Q: What is the target, and where is the site?

A: It is a phosphotransferase system EIIB domain-containing protein from Bacillota. The site is mostly loops, with exposed hydrophobic and aromatic side chains, bordered by helices.

Q: The target sequence is MKKVLIAGGLCGTTMLTAADKIKERCLTRNQEIHVKIQNLWETSYVTPGYDLIIEMFPFFEEEKCPVISGKPFISHIGEKALIEQIVNHLEE

The starting minibinder is SREEREFFEELERRAEEWYREYERELTPEEREVLREIIRFFREKARSEDAPERLVEQLIAYLKEMIDIFPSPGFKEILRRLLRRLERLLRRLNQ

Predicted complex (target, then binder):
Amino acid sequence: MKKVLIAGGLCGTTMLTAADKIKERCLTRNQEIHVKIQNLWETSYVTPGYDLIIEMFPFFEEEKCPVISGKPFISHIGEKALIEQIVNHLEE
Amino acid sequence: SREEREFFEELERRAEEWYREYERELTPEEREVLREIIRFFREKARSEDAPERLVEQLIAYLKEMIDIFPSPGFKEILRRLLRRLERLLRRLNQ
């Protein structure tokens, strides 16, 4: 089971919606994933142990796992393409 | 500290004033981002702590939002907030 972190903190409803959209799309592809949300305004670093991080609020650590920008979830420009990128990354 | 609390209280007041001034010219997405920023200031005023790292992250975030959102009023509000946050960051670095 792949583990995805949504790293944000100023986009509360947007983070929840992004998590739901990712889970929904993965479900339609029969892919079971675990999505967690971390509020970076309470901490200033991301928790390790994830297969993919969606950056919705800047963090400055270099991470071992891939990081994809979540700005399309905030702007609603390119959101569908981002979701497909995420799901394709999580598959094989 | 009391100074950090007062700083974020002032930021909240200013952001609310500017938000009200420009609100009708903003997109729904810009309004949402500004409401979250105002909420952040309100919550930090209550916590009395603003870690230097978090202030750096917020500055970077605001710069990114200025780049991707189109409204001149939105950009102006964020630029005003940036100037104040950059001043705070310099004090925290001393």
């Amino acid at each position: 089971m792949k583990k995805v972190l949504i790293a944000g903190g100023l986009c509360g409803t947007t983070m929840l919606t992004a998590a739901d959209k990712i889970k929904e799309r993965c479900l339609t592809r029969n892919q079971e994933i675990h999505v967690k949300i971390q509020n970076l305004w309470e901490t200033s670093y991301v928790t390790p142990g994830y297969d993919l991080i969606i950056e919705m609020f800047p963090f400055f650590e270099e991470e071992k796992c891939p990081v994809i920008s979540g700005k399309p979830f905030i702007s609603h420009i390119g959101e569908k393409a981002l979701i497909e990128q995420i799901v394709n990354h999580l598959e094989e | 500290s009391r100074e950090e609390r007062e700083f974020f209280e002032e930021l909240e007041r200013r952001a609310e004033e500017w938000y009200r001034e420009y609100e009708r010219e903003l997109t729904p997405e810009e309004r949402e981002v500004l409401r979250e920023i105002i909420r952040f200031f309100r919550e930090k005023a209550r916590s009395e702590d603003a870690p230097e790292r978090l202030v750096e992250q917020l500055i970077a975030y605001l710069k990114e939002m200025i780049d991707i959102f189109p409204s001149p009023g939105f950009k102006e509000i964020l630029r005003r907030l940036l100037r104040r946050l950059e001043r705070l960051l310099r004090r925290l670095n001393q």

How should I read the results?

A: All structures and shifts in binding are computed predictions, with no measurement to confirm them. Each mutant changes binder residues in the baseline, the best design so far.

Q: What does E29D/E36D/K44M do? In the binder's second helix, E29 touches target H76, E36 lies against target L10 and C11, and K44 grazes target W41.

A: Predicted affinity falls sharply, and no reliable pose emerges. The shorter aspartates may not reach their partners, though no change is isolated.

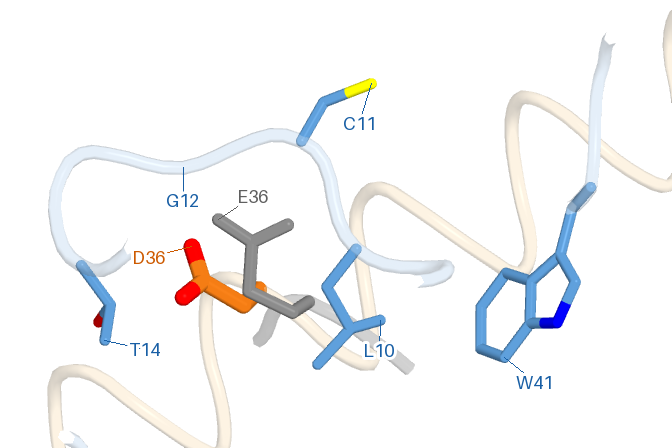
E36D near target L10, C11 and W41, with the old side chain gray, the new one orange and target residues blue. In every panel, a dashed line is a polar contact in that particular model; some don't hold up in repeat predictions, and the text doesn't count them.

Q: And E29W/F69P? Besides E29's contact with target H76, this involves F69, a binder loop residue covering target I74 and S75.

A: This is expected to be a much weaker binder, with no dependable placement. Proline removes an aromatic surface and constrains the loop, while tryptophan may crowd its neighbors.

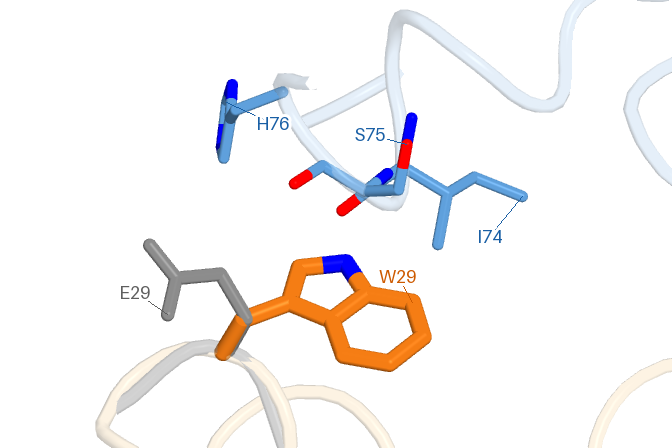
E29W overlaid on the earlier pose, near target I74, S75 and H76.

Q: What about E43Q/I68L? Binder E43 brushes target W41, and I68, in the third helix, rests against target K71.

A: Predicted affinity rises, and this becomes the baseline. Q43 remains peripheral, while L68 reaches target S75 as well as K71. Leucine's different branching may fit better, though either change could be responsible.

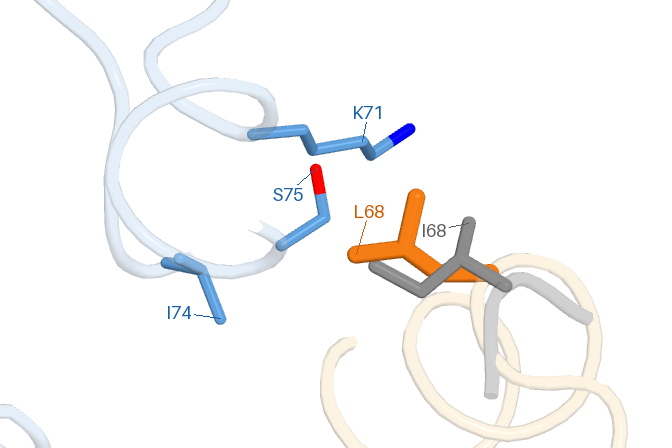
I68L beside target K71, I74 and S75.

Q: How does E36D/F69I fare? Binder E36 meets target L10 and C11, and F69 meets target I74 and S75.

A: Predicted affinity decreases greatly. The pose shifts: D36 sits against target G9, L10 and W41, and I69 keeps only target S75. Despite new hydrogen bonds elsewhere, binder Q57 loses its own to target P58's backbone. The smaller side chains may no longer hold the original arrangement.

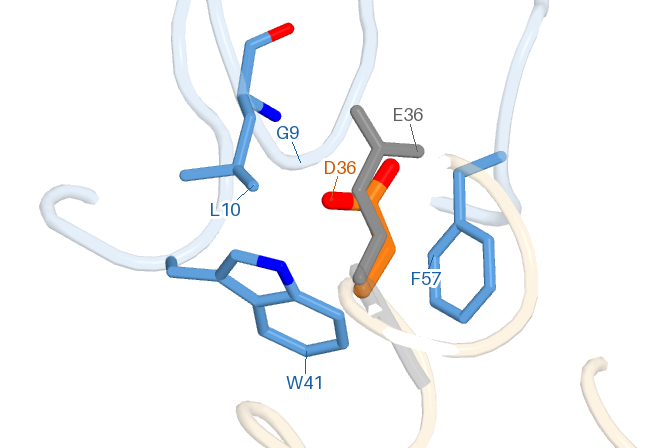
E36D near target G9, L10 and W41, with the old binder overlaid on the new pose.

Q: What of E29P/E36Q/R53K? Binder E29 contacts target H76, E36 target L10 and C11, and R53 target S44 and F60.

A: Predicted affinity increases, so all three carry forward. P29 still touches target H76, Q36 keeps target C11 and hydrogen-bonds to target T14, and K53 keeps target S44 and forms a salt bridge with target E61. These polar links may help, but their shares cannot be separated.

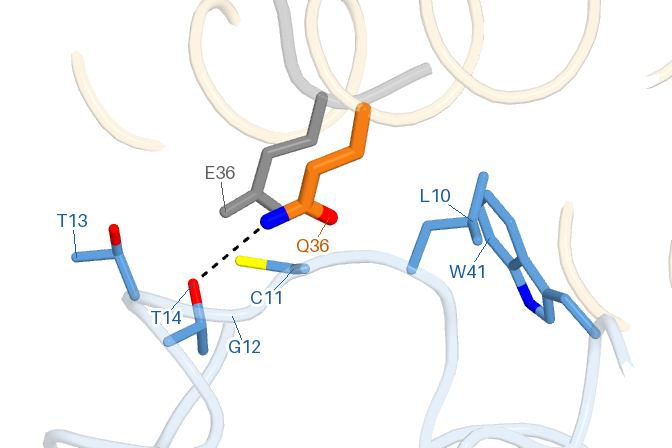
E36Q near target L10, C11 and T14.

Q: And E32V/Q43A/L58A? Binder E32 skims target T14, Q43 has no lasting contact, and L58 grazes target F57.

A: Predicted affinity falls steeply, leaving the pose uncertain. Such faint contacts don't explain it; perhaps shrinking L58 loosens the binder's own core.

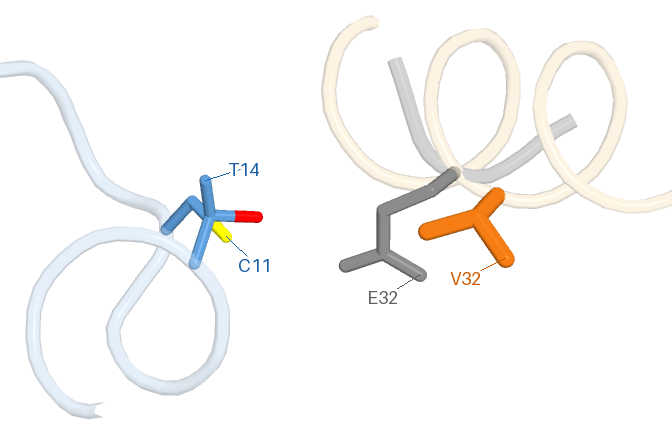
E32V overlaid on the earlier pose, near target C11 and T14.

Q: What happens with L54V/A60I/L68W? Along the binder's third helix, L54 touches target W41 and F57, A60 target P58 and F60, and L68 target K71, I74 and S75.

A: A far weaker binder is expected, without a trustworthy pose. Valine shortens one hydrophobic contact, while isoleucine and tryptophan may overfill snug spaces.

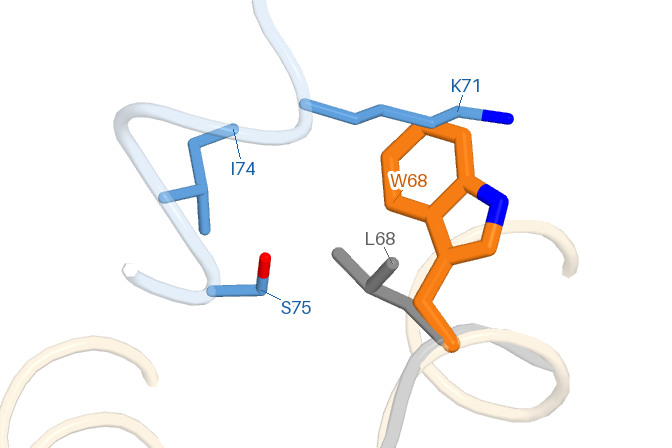
L68W overlaid on the earlier pose, near target K71, I74 and S75.

Q: How about P29H/L68F? Binder P29 leans on target H76, and L68 on target K71, I74 and S75.

A: There is a large fall in predicted affinity, and no convincing complex. Both changes introduce bulkier aromatic rings, which may not fit this edge of the site.

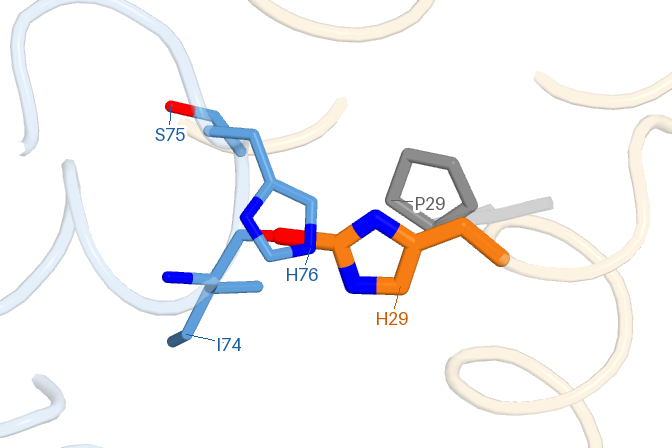
P29H beside target I74, S75 and H76.

Q: And Q36W/I37L/R39I? Binder Q36 touches target C11 and hydrogen-bonds to target T14, I37 has no persistent contact, and R39 brushes target L10.

A: Predicted affinity decreases markedly, with the placement unresolved. Tryptophan probably cannot reproduce glutamine's hydrogen bond, though the other changes may matter too.

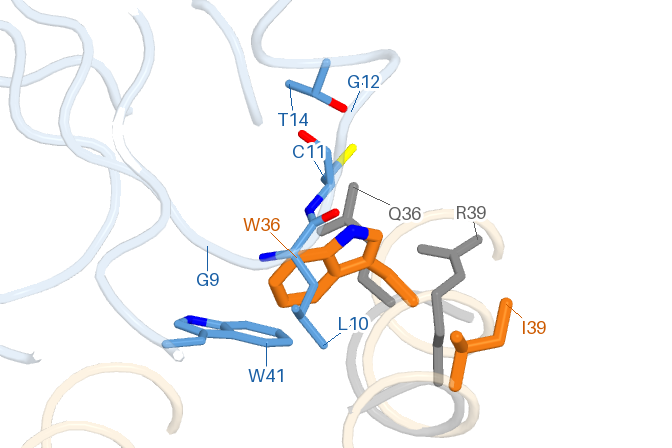
Q36W and R39I overlaid on the earlier pose, near target L10, C11 and T14.

Q: What does P29Q/Q57L give? Binder P29 meets target H76, while Q57 lies against target S44, F57 and F60 and hydrogen-bonds to target P58's backbone.

A: Predicted affinity falls. Q29 retains its contact, and L57 touches target W41, F57 and F59, but leucine's side chain cannot hydrogen-bond. Binder K53 also loses its salt bridge. The added hydrophobic contact apparently does not compensate.

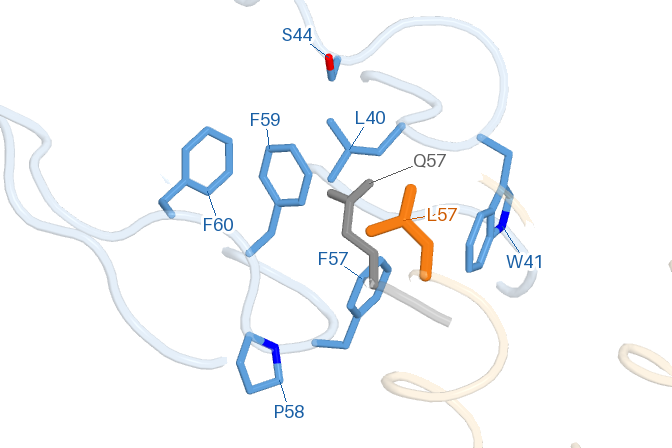
Q57L among target W41, F57, P58 and F59.

Q: What about I37T/L68K? Binder I37 makes no consistent target contact, and L68 sits against target K71, I74 and S75.

A: This should be a much weaker binder, and its pose is unreliable. Lysine may repel target K71, and threonine could weaken the binder's internal packing.

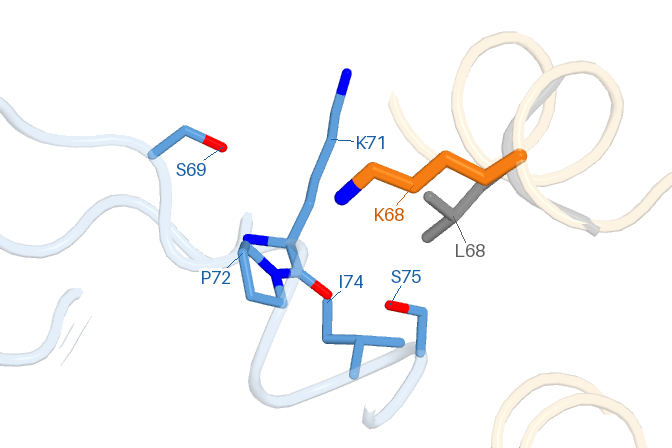
L68K overlaid on the earlier pose, near target K71, I74 and S75.

Q: And Y61W/L68N? Binder Y61 rests on target F57 and P58, and L68 on target K71, I74 and S75.

A: Predicted affinity decreases sharply, with no clear docking position. Tryptophan may be too large there, and asparagine gives up leucine's nonpolar surface.

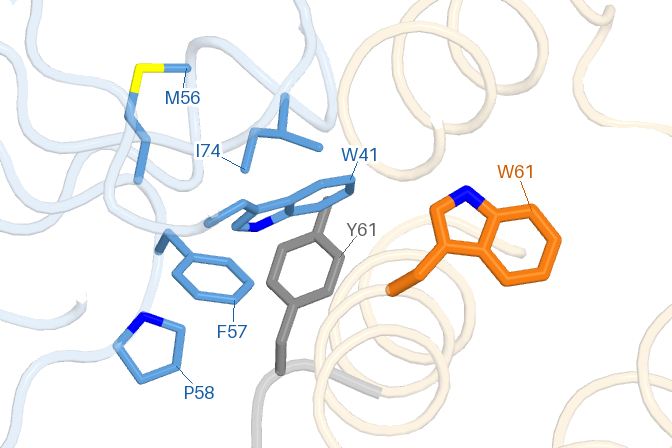
Y61W overlaid on the earlier pose, near target F57 and P58.

Q: How does F40Q/E56D do? Binder F40 contacts target L10 and W41, and E56 contacts target F60.

A: Predicted affinity is essentially unchanged, so the baseline stays. Both positions keep their partners, and Q40 adds a hydrogen bond to target G9's backbone. Binder P51 gains contacts around target W41, while K53's salt bridge disappears; gains and losses may cancel.

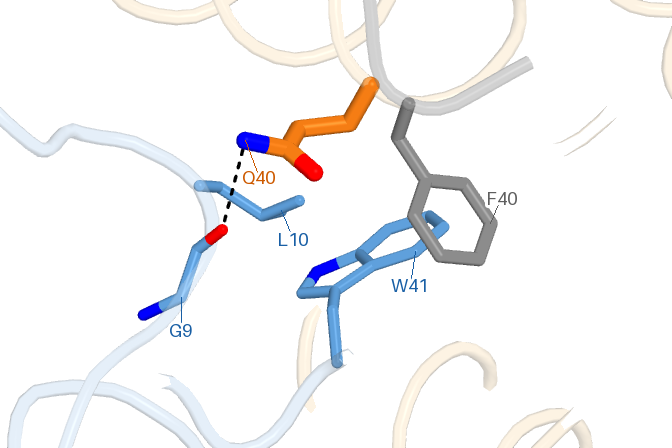
F40Q beside target G9, L10 and W41.

Q: What of V33F/Q57T? Binder V33 skims target I74, and Q57 touches target S44, F57 and F60 while bonding to target P58's backbone.

A: A weaker binder is expected. F33 reaches target C11 and I74, and binder Q36 gains backbone hydrogen bonds. But T57 only touches target F57 and P58, seemingly too short for glutamine's hydrogen bond, and binder K53 loses its salt bridge.

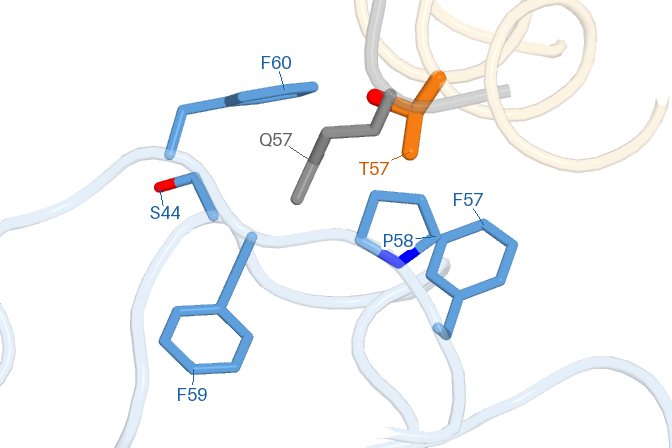
Q57T near target F57, P58 and F60.

Q: And E56M/E64Q? Binder E56 lies against target F60, and E64 against target K71.

A: Predicted affinity holds about level, and neither change is kept. Both contacts persist, though binder L54 loses target F57. Neither negative charge appears essential.

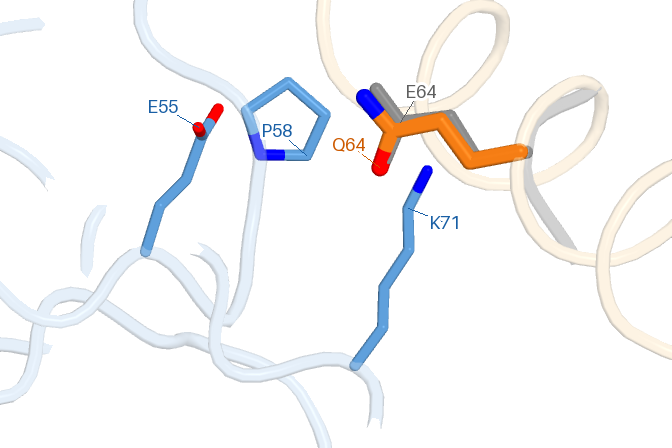
E64Q near target E55, P58 and K71.

Q: What does E4T/L58M do? Binder E4, in the first helix, has no stable target contact, and L58 grazes target F57.

A: Predicted affinity rises, making this the baseline. T4 still makes no steady contact, but M58 settles against target F57, perhaps because methionine is longer and more flexible. Binder R39 gains target L10, while F40 loses it and Q36 loses target C11. Neither change is tested alone.

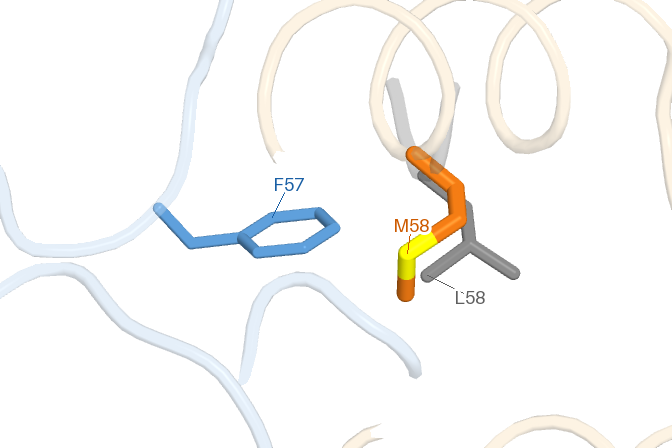
L58M beside target F57.

Q: Which design is best overall?

A: That last mutant, carrying E4T/E29P/E36Q/E43Q/R53K/L58M/I68L. Its interface is confidently modelled, and its predicted affinity is far above the start's. Its sequence is SRETREFFEELERRAEEWYREYERELTPPEREVLRQIIRFFRQKARSEDAPEKLVEQMIAYLKEMIDLFPSPGFKEILRRLLRRLERLLRRLNQ

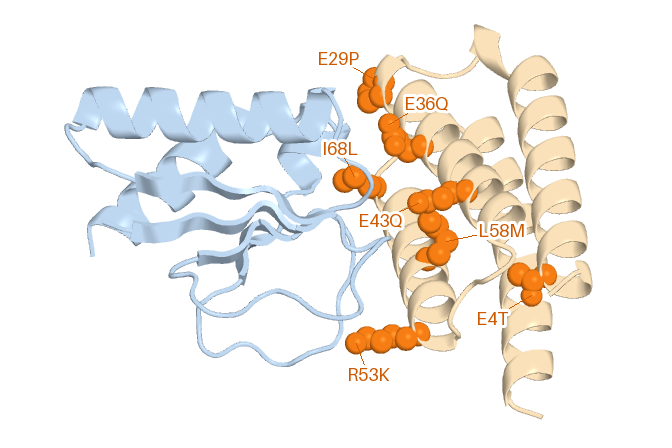
The final complex, with the target pale blue, the binder pale orange and side chains differing from the start as orange spheres.

Q: What does this target want from a binder?

A: The predictions favor a helix lying across target W41, F57, P58 and F60. On the binder, that means hydrophobic L54 and M58, small A60, aromatic Y61, and Q57 hydrogen-bonding to the target backbone. Binder M65, L68 and F69 cover the patch at target K71, I74 and S75, with compact P29 beside target H76 and positive K53 facing target E61. Binder positions 40, 56 and 64 seem more tolerant.

They disfavor replacing binder Q57 or F69, aspartate or tryptophan at binder position 36, and aromatic or polar side chains at 68. Since changes always come in groups, each preference is an inference.